Changing an antibody Fv against a hemerythrin domain

The starting design was an antibody Fv whose heavy and light chains sat across a mostly helical face of the target, a hemerythrin domain-containing protein from a Gammaproteobacteria bacterium. All structures and shifts in binding described here were computed from modelled interfaces, not measured. Residues are numbered sequentially along each chain, not by an antibody convention.

Target sequence: MSVSEFFSAQHRACDRVFEQLEEAVSRDGWPQADALYTRLCQDTLQHFSNEEEGLFPLFEEKTGMQAGPTQVMRGEHVELRELLQRMGDAIQARDRDEVLGTAETFFLFLQQHNVKEEQVLYPMADQALQGSLQELSARVPGFPSSDQA

Starting design: VH: DVQLQESGPSLVKPSQTLSLTCSVTGDWISFFWWSWIRKFPGNRLEYMGYVDLKGDTTYNPSLKSRISITRDTSKNQYYLDLNSVTTEDTATYYCANEFDEYWGQGTLVTVSA VL: DIVLTQSPATLSVTPGNSVSLSCRASQSVRSQLHWYQQKSHESPRLLIKAVSLLHSGIPSRFSGSGSGTDFTLSINSVETEDFGMYFCQQFRSPSYTFGGGTKLEIK

Backbone model:
């Protein structure tokens, strides 16, 4: 399993939880929305942690790009965390219109963020980390250490 | 950090093509959407168009028959061509990345006979 | 096209006082609105992303609020470096559009 395959799969998992959350909110399903929001936060924050603590530092070490694409991605993570927090506040208030409005902005920014990673950053990491997958496995929970990528 | 620098002629005659280059520091051109924005005398800003990560373009409908945005990833550059200019195209032209977080310095282009 | 109307066109303020700048959209842009600052002889710079996300490096005296069609940029305790032009921009619908700007000047 490549860097691209592993991390893109995490993007798809977050997308699926987000879609379920948006659906639950649209029909005022607040107990379901509470549970789905908790899961969305867990999955999104774990994915960001896998990148910030594992993928990005190793990529920077192997390529020498300290103030490049990974710095931009970290900045976008801060913004996405803030949008996620706003969504949570609106869910606590049971404010459907605010949840859906904030969710639209969150999903737009998340998809643009994910496209940059999937189409540019992850392919660069696939190349730069070919000999370093064991190091990545040591830093990222669930990344296969025996995958011959 | 991203740095952008516009270059090209400062004077263009009516009916000619205005051609500008945006040079990008680092290998970021394929990482972002890249846009052209212009500022007319009187402080009015107009979004002209952008090229995305795949190289596909989206143009302001008011310009669509005259505008072309292209890129050269080997040179870290992207380009604006605006055909059939008139004096109404006199403006300061900026390149910027997506969501216009980083802008170039701007280049004033005057269209005059 | 979505028209953004900024008011006032010019706002005179004594440093240390607080101000609010208005941006009104001709139709809903939800939360998809940016604020920019442009000082004399400088490029525009992003201040606030998506209504209220303070951009990295921007002082906390700047804040944004609103949704739908009515948006506000607030500057708490204006400093001399804050004078210049302020623009809003919507990014919900291509072609993306800018407001006409508000000039913030010393009183």
């Amino acid at each position: 399993m490549s860097v691209s395959e592993f991390f893109s799969a995490q993007h798809r998992a977050c997308d699926r939880v987000f879609e379920q959350l948006e659906e639950a909110v649209s029909r005022d399903g607040w107990p379901q929305a509470d549970a789905l929001y908790t899961r969305l936060c867990q999955d999104t924050l774990q994915h960001f942690s896998n990148e910030e603590e594992g993928l990005f530092p190793l990529f920077e070490e192997k390529t020498g790009m300290q103030a490049g694409p990974t710095q931009v991605m970290r900045g976008e993570h801060v913004e996405l965390r803030e949008l996620l927090q706003r969504m949570g506040d609106a869910i606590q208030a049971r404010d459907r219109d605010e949840v859906l409005g904030t969710a639209e902005t969150f999903f737009l920014f998340l998809q643009q963020h994910n496209v940059k990673e999937e189409q540019v950053l992850y392919p660069m990491a696939d190349q730069a980390l070919q000999g370093s997958l064991q190091e990545l496995s040591a830093r990222v929970p669930g990344f296969p250490s025996s995958d011959q990528a | 950090d991203v740095q952008l620098q516009e270059s090209g002629p400062s004077l263009v005659k009516p009916s000619q093509t205005l051609s500008l280059t945006c040079s990008v520091t680092g290998d970021w051109i394929s990482f972002f959407w890249w846009s052209w924005i212009r500022k007319f005398p009187g402080n009015r800003l107009e979004y002209m168009g952008y090229v995305d990560l795949k190289g596909d373009t989206t143009y302001n409908p008011s310009l669509k028959s005259r505008i072309s945005i292209t890129r050269d990833t080997s040179k870290n550059q992207y380009y604006l061509d605006l055909n059939s200019v008139t004096t109404e195209d006199t403006a300061t032209y900026y390149c910027a990345n997506e969501f216009d977080e980083y802008w170039g310095q701007g280049t004033l282009v005057t269209v005059s006979a | 096209d979505i028209v953004l109307t900024q008011s006032p066109a010019t706002l005179s303020v004594t440093p240390g006082n607080s101000v609010s700048l208005s941006c009104r959209a001709s139709q809903s842009v939800r939360s998809q609105l940016h604020w920019y600052q442009q000082k004399s002889h400088e490029s525009p710079r992003l201040l606030i992303k998506a209504v209220s996300l303070l951009h990295s490096g921007i002082p906390s005296r700047f804040s944004g609020s609103g949704s739908g069609t009515d948006f506000t940029l607030s500057i708490n305790s204006v400093e001399t470096e804050d004078f210049g032009m302020y623009f809003c921009q919507q990014f919900r619908s291509p072609s993306y559009t800018f407001g006409g700007g508000t000039k913030l000047e010393i009183k």

Heavy-chain F31, in CDR-H1, lay against target P69, V72, M73, K116 and V120. Heavy-chain F32 and L53 also pressed on target K116, and heavy-chain E98 formed a salt bridge with it. Target F109 lay between the chains, touched by heavy-chain F99 and light-chain K49, A50 and F91. The light chain added salt bridges, from R30 and R92 to target E104 and from K49 to target E79. This design served as the current lead until a variant was predicted to bind better.

Step 1 changed F to Y at light-chain position 91, in CDR-L3, and the variant was predicted to bind worse. Both rings rested on target L108 and F109, so the extra hydroxyl may have been poorly accommodated on this nonpolar patch, where it would give up water with no obvious partner in return. Elsewhere, light-chain Q32 lost its hydrogen bond to target E104, and heavy-chain K54 lost its packing against target Q119. The phenylalanine was kept.

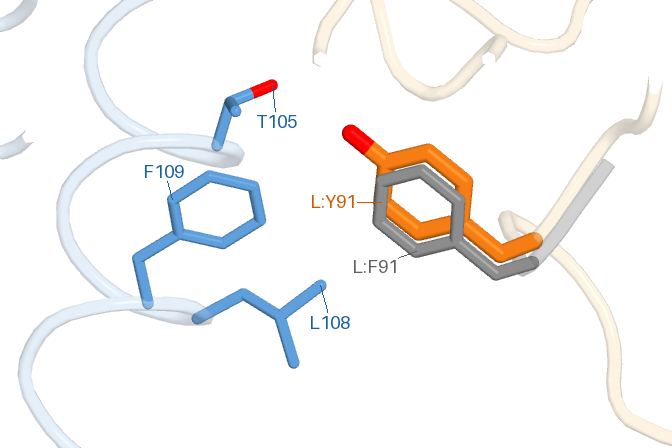
F to Y at light-chain position 91, with the old side chain in gray, the new one in orange, and target T105, L108 and F109 in blue. Here and below, any dashes link polar atoms that lie close in one sampled model; only those that persist from model to model count as bonds in the text.

Step 2 combined K to R at heavy-chain position 54 with three light-chain changes: R to K at position 30, A to P at position 50 and S to D at position 52. The result was predicted to bind far worse. Heavy-chain R54 still met target Q119, but light-chain K30 lacked the arginine's salt bridge to target E104 and its contact with G101. Light-chain P50 touched target T105, where the alanine had touched F109. Light-chain D52 turned a hydrogen bond with target R86 into a salt bridge, yet also brought its negative charge near target E98. Other light-chain contacts with target E79, E82 and E104 fell away. The lost salt bridge, the repulsion or a loop constrained by proline could each have contributed, and none could be singled out. All four changes were dropped.

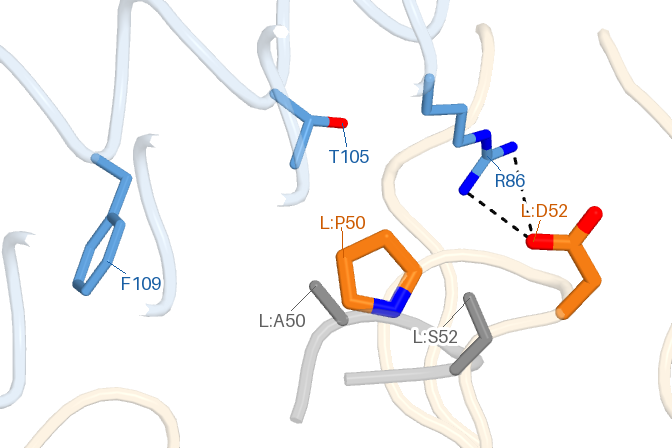
A to P at light-chain position 50 and S to D at position 52, with target R86, T105 and F109.

In step 3, S to G at light-chain position 52 left predicted binding about the same. The serine, in CDR-L2, had hydrogen-bonded to target R86, which glycine only grazed. Meanwhile light-chain R30 gained a hydrogen bond to the backbone of target L100. Either the serine's bond was worth little or the new one made up for it. The current lead kept serine.

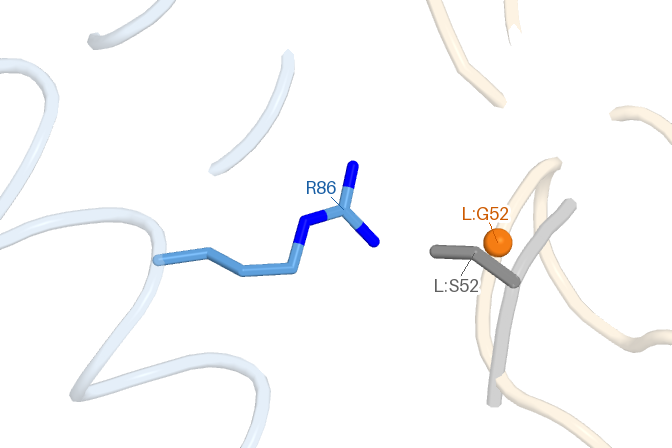
S to G at light-chain position 52, beside target R86.

Step 4, F to I at heavy-chain position 32, gave a design predicted to bind worse. The phenylalanine had spanned target V72 and K116. Isoleucine stayed on K116 but exchanged V72 for Q112 and V115, and the hydrogen bond from light-chain Q32 to target E104 disappeared. A short, branched side chain probably could not stand in for the reach and flat face of the ring, even with new neighbours to touch. The change was discarded.

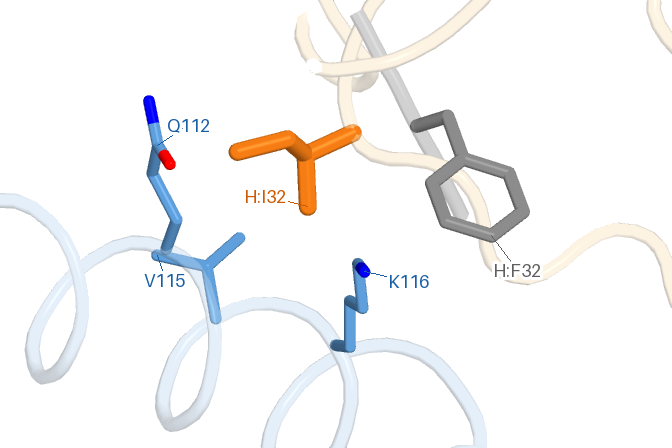
F to I at heavy-chain position 32, with the old binder laid onto the new pose beside target Q112, V115 and K116.

Step 5 changed Q to M at light-chain position 32, in CDR-L1, with no appreciable effect on predicted binding. Methionine could not reproduce the glutamine's hydrogen bond to target E104 and leaned against that residue instead. Packing seemed an even trade, which suggested that losing this bond did not by itself explain the earlier setbacks. The current lead was unchanged.

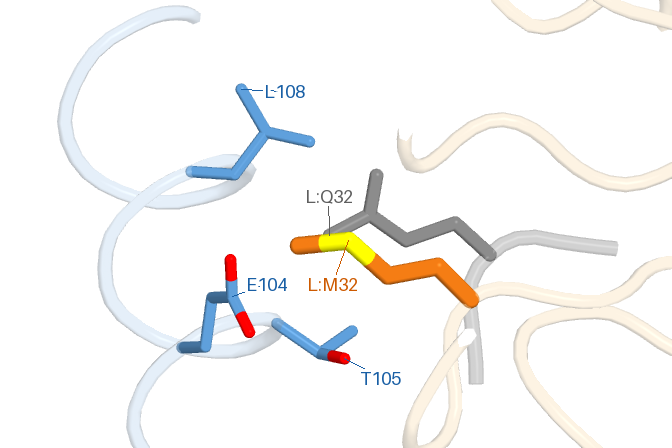
Q to M at light-chain position 32, with target E104, T105 and L108.

With F to N at heavy-chain position 31, the step 6 variant was predicted to bind far worse. The phenylalanine had covered a largely nonpolar surface formed by target P69, V72, M73, K116 and V120. The asparagine variant could not be placed reliably on the target, so its contacts were unknown. A small polar amide would be a poor substitute on such a surface, and the ring was likely an anchor for the complex. It stayed in the current lead.

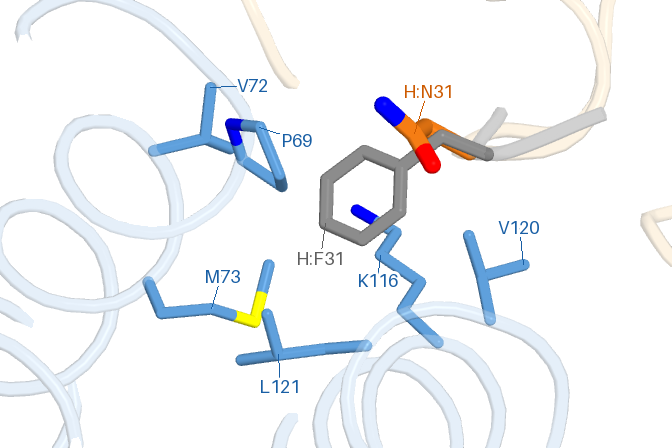
F to N at heavy-chain position 31, with target P69, V72, M73, K116, V120 and L121.

Step 7 changed K to M at heavy-chain position 54, in CDR-H2, and the design was predicted to bind about as well as before. Both long side chains lay against target Q119, so the positive charge appeared dispensable. The hydrogen bond between light-chain Q32 and target E104 was again lost without evident cost. The methionine was not adopted.

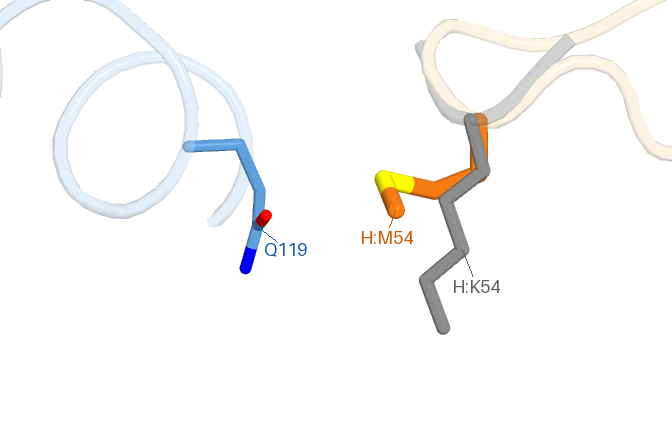
K to M at heavy-chain position 54, beside target Q119.

Step 8 changed F to H at heavy-chain position 99, in CDR-H3, and the variant was predicted to bind better. Phenylalanine had contacted only target F109. Histidine preserved that contact while also packing against target Q112 and hydrogen-bonding to it. A ring with polar nitrogens plausibly suited this boundary between an aromatic side chain and an amide. Light-chain R30 also picked up a hydrogen bond to the backbone of target L100. This design became the current lead.

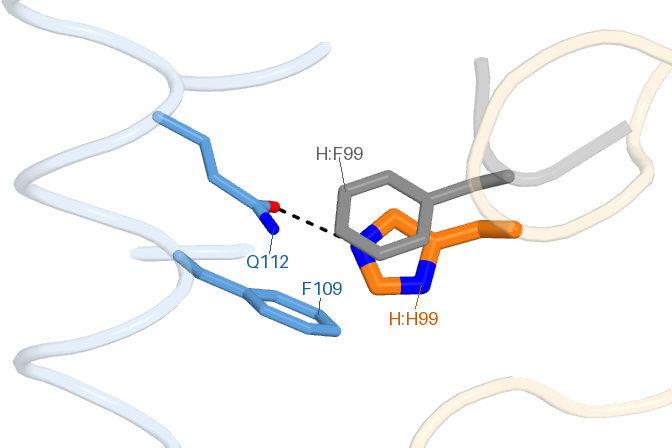
F to H at heavy-chain position 99, with target F109 and Q112.

In step 9, L to M at light-chain position 53 made little difference to predicted binding. In the current lead, this CDR-L2 leucine sat against target E82 and L83, and the longer methionine reached E79 as well. The added contact may have been too modest to outweigh the cost of ordering a more flexible side chain. The change was set aside.

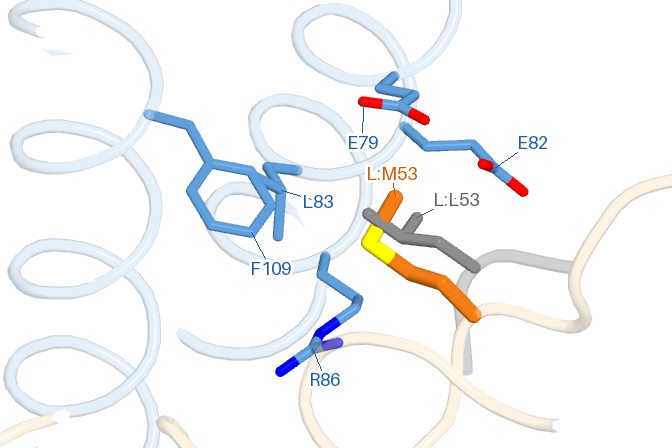
L to M at light-chain position 53, with target E79, E82, L83, R86 and F109.

Step 10, H to V at light-chain position 34, produced a variant predicted to bind far worse. The histidine had only brushed target F109, and valine made no consistent contact with the target, so direct contacts hardly explained so large an effect. Other light-chain residues suffered, however: A50 came off target F109, and R30 and Q32 lost their hydrogen bonds to the target's L100 backbone and E104. The histidine may have supported the surrounding loops from beneath. It was retained.

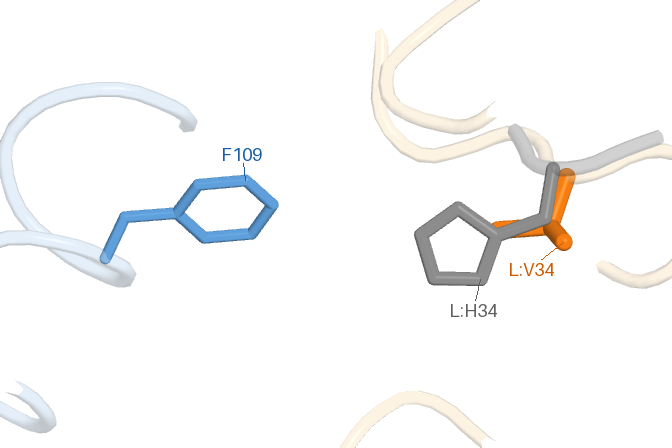
H to V at light-chain position 34, near target F109.

Step 11 changed F to W at light-chain position 91, and predicted binding was worse. Tryptophan still covered target L108 and F109, but heavy-chain H99 lost its packing on F109 and light-chain R30 lost its bond to the backbone of target L100. A close approach of like charges, between heavy-chain E101 and target E79, was relieved without rescuing the design. Taken with the tyrosine result, this suggested a site that fitted phenylalanine and had little tolerance for extra bulk or polarity. The current lead stood.

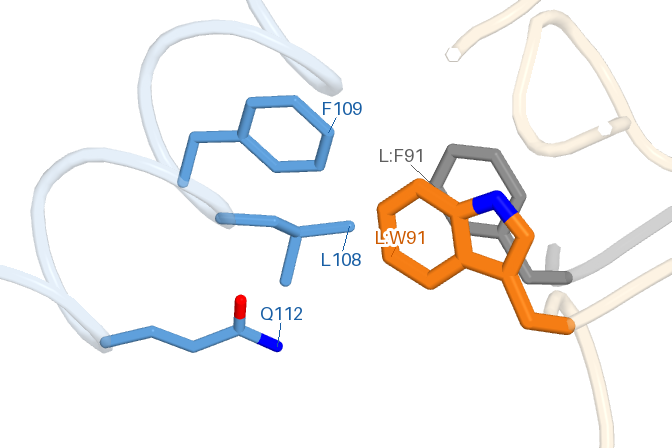
F to W at light-chain position 91, with target L108, F109 and Q112.

Step 12 combined K to G at heavy-chain position 54 with three light-chain changes: Q to M at position 32, L to M at position 53 and H to Q at position 55. The result was predicted to bind better. Heavy-chain position 54 only skimmed target Q119, before and after. Light-chain M32 gave up the hydrogen bond to target E104 but extended its packing from E104 and T105 to the nonpolar L108. Light-chain M53 added target E79 to its contacts, and Q55 just reached that same residue, where the histidine had made no lasting contact. Light-chain S31 also gained a hydrogen bond to target T105. Each methionine had been neutral alone, so the gain may have come from the other changes or from the combination. All four passed into the current lead.

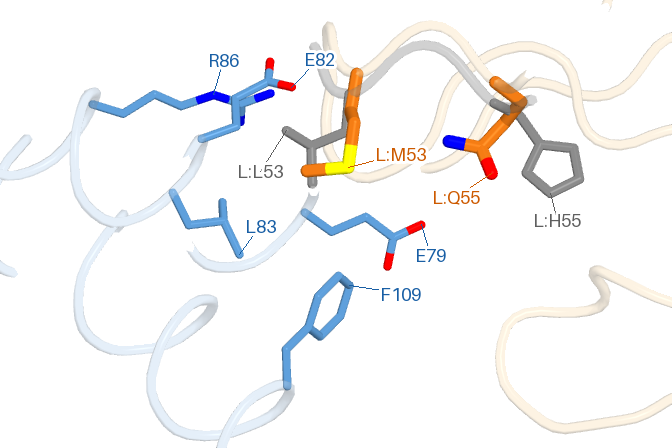
L to M at light-chain position 53 and H to Q at position 55, with target E79, E82, L83, R86 and F109.

After D to G at heavy-chain position 100 in step 13, the design was predicted to bind better. Neither residue at this CDR-H3 position was in regular contact with the target. Elsewhere, light-chain S31 merely switched from hydrogen bonding to packing against target T105, so the contacts did not explain the gain. Glycine may have eased the loop's conformation next to heavy-chain H99, or removing a negative charge may have helped near a target face rich in glutamates. The change was carried into the current lead.

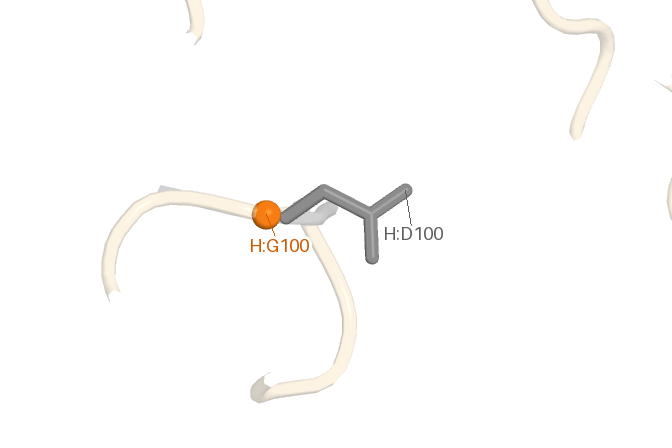
D to G at heavy-chain position 100, with no target residue near enough to be drawn.

Step 14 changed S to P at light-chain position 52, and predicted binding stayed roughly level. Proline rested against target R86 in place of the serine's hydrogen bond. Light-chain A50 lost its backbone hydrogen bond to that arginine and S31 left target T105, while light-chain A50 and M53 both gained contact with target F109. The gains and losses apparently balanced, and serine was kept.

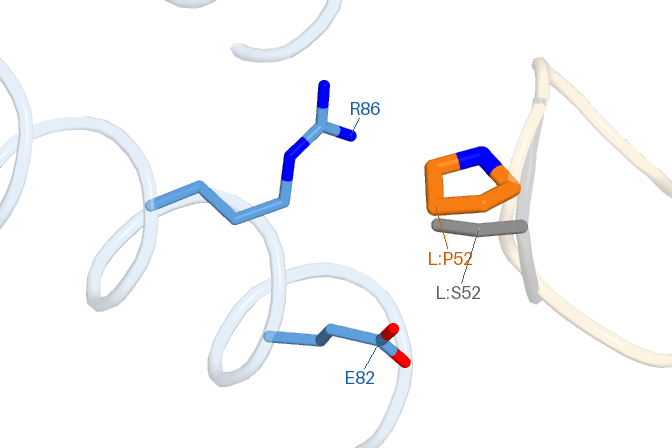
S to P at light-chain position 52, with target E82 and R86.

The best design was therefore the one from step 13. It carried K to G at position 54, F to H at position 99 and D to G at position 100 in the heavy chain, and Q to M at position 32, L to M at position 53 and H to Q at position 55 in the light chain. It was predicted to bind far better than the start, with a confidently modelled interface.

Final design: VH: DVQLQESGPSLVKPSQTLSLTCSVTGDWISFFWWSWIRKFPGNRLEYMGYVDLGGDTTYNPSLKSRISITRDTSKNQYYLDLNSVTTEDTATYYCANEHGEYWGQGTLVTVSA VL: DIVLTQSPATLSVTPGNSVSLSCRASQSVRSMLHWYQQKSHESPRLLIKAVSMLQSGIPSRFSGSGSGTDFTLSINSVETEDFGMYFCQQFRSPSYTFGGGTKLEIK

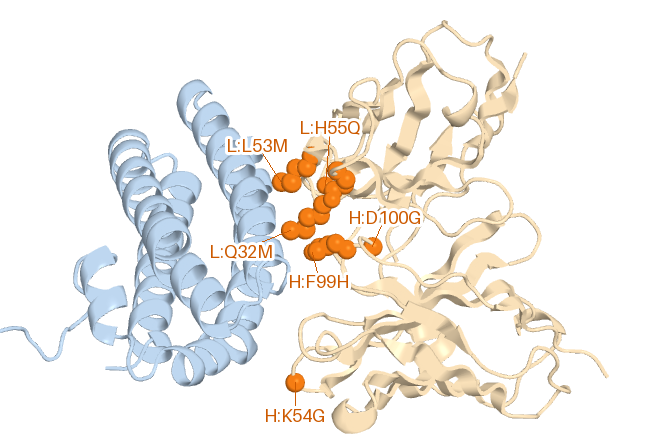
The whole final complex, with the target in pale blue, the binder in pale orange and the side chains that differ from the start as orange spheres.

Against this target, the predictions favored phenylalanine at heavy-chain positions 31 and 32, over the patch around target V72 and K116, and at light-chain position 91, over target L108 and F109. They favored histidine at heavy-chain position 99, where a ring could both touch target F109 and hydrogen-bond to Q112, and at light-chain position 34, probably for support. Glycine was preferred to aspartate at heavy-chain position 100. Light-chain M32, M53 and Q55 with heavy-chain G54 were favored as a set. The best design also kept salt bridges from heavy-chain E98 to target K116, light-chain K49 to target E79, and light-chain R30 and R92 to target E104, though none was tested alone.

The predictions were tolerant of glycine or proline at light-chain position 52 and of methionine at heavy-chain position 54. They argued against a small polar residue at heavy-chain position 31, a branched aliphatic one at heavy-chain position 32 or light-chain position 34, a larger or more polar ring at light-chain position 91, and the combination that removed light-chain R30 while putting proline and aspartate into CDR-L2.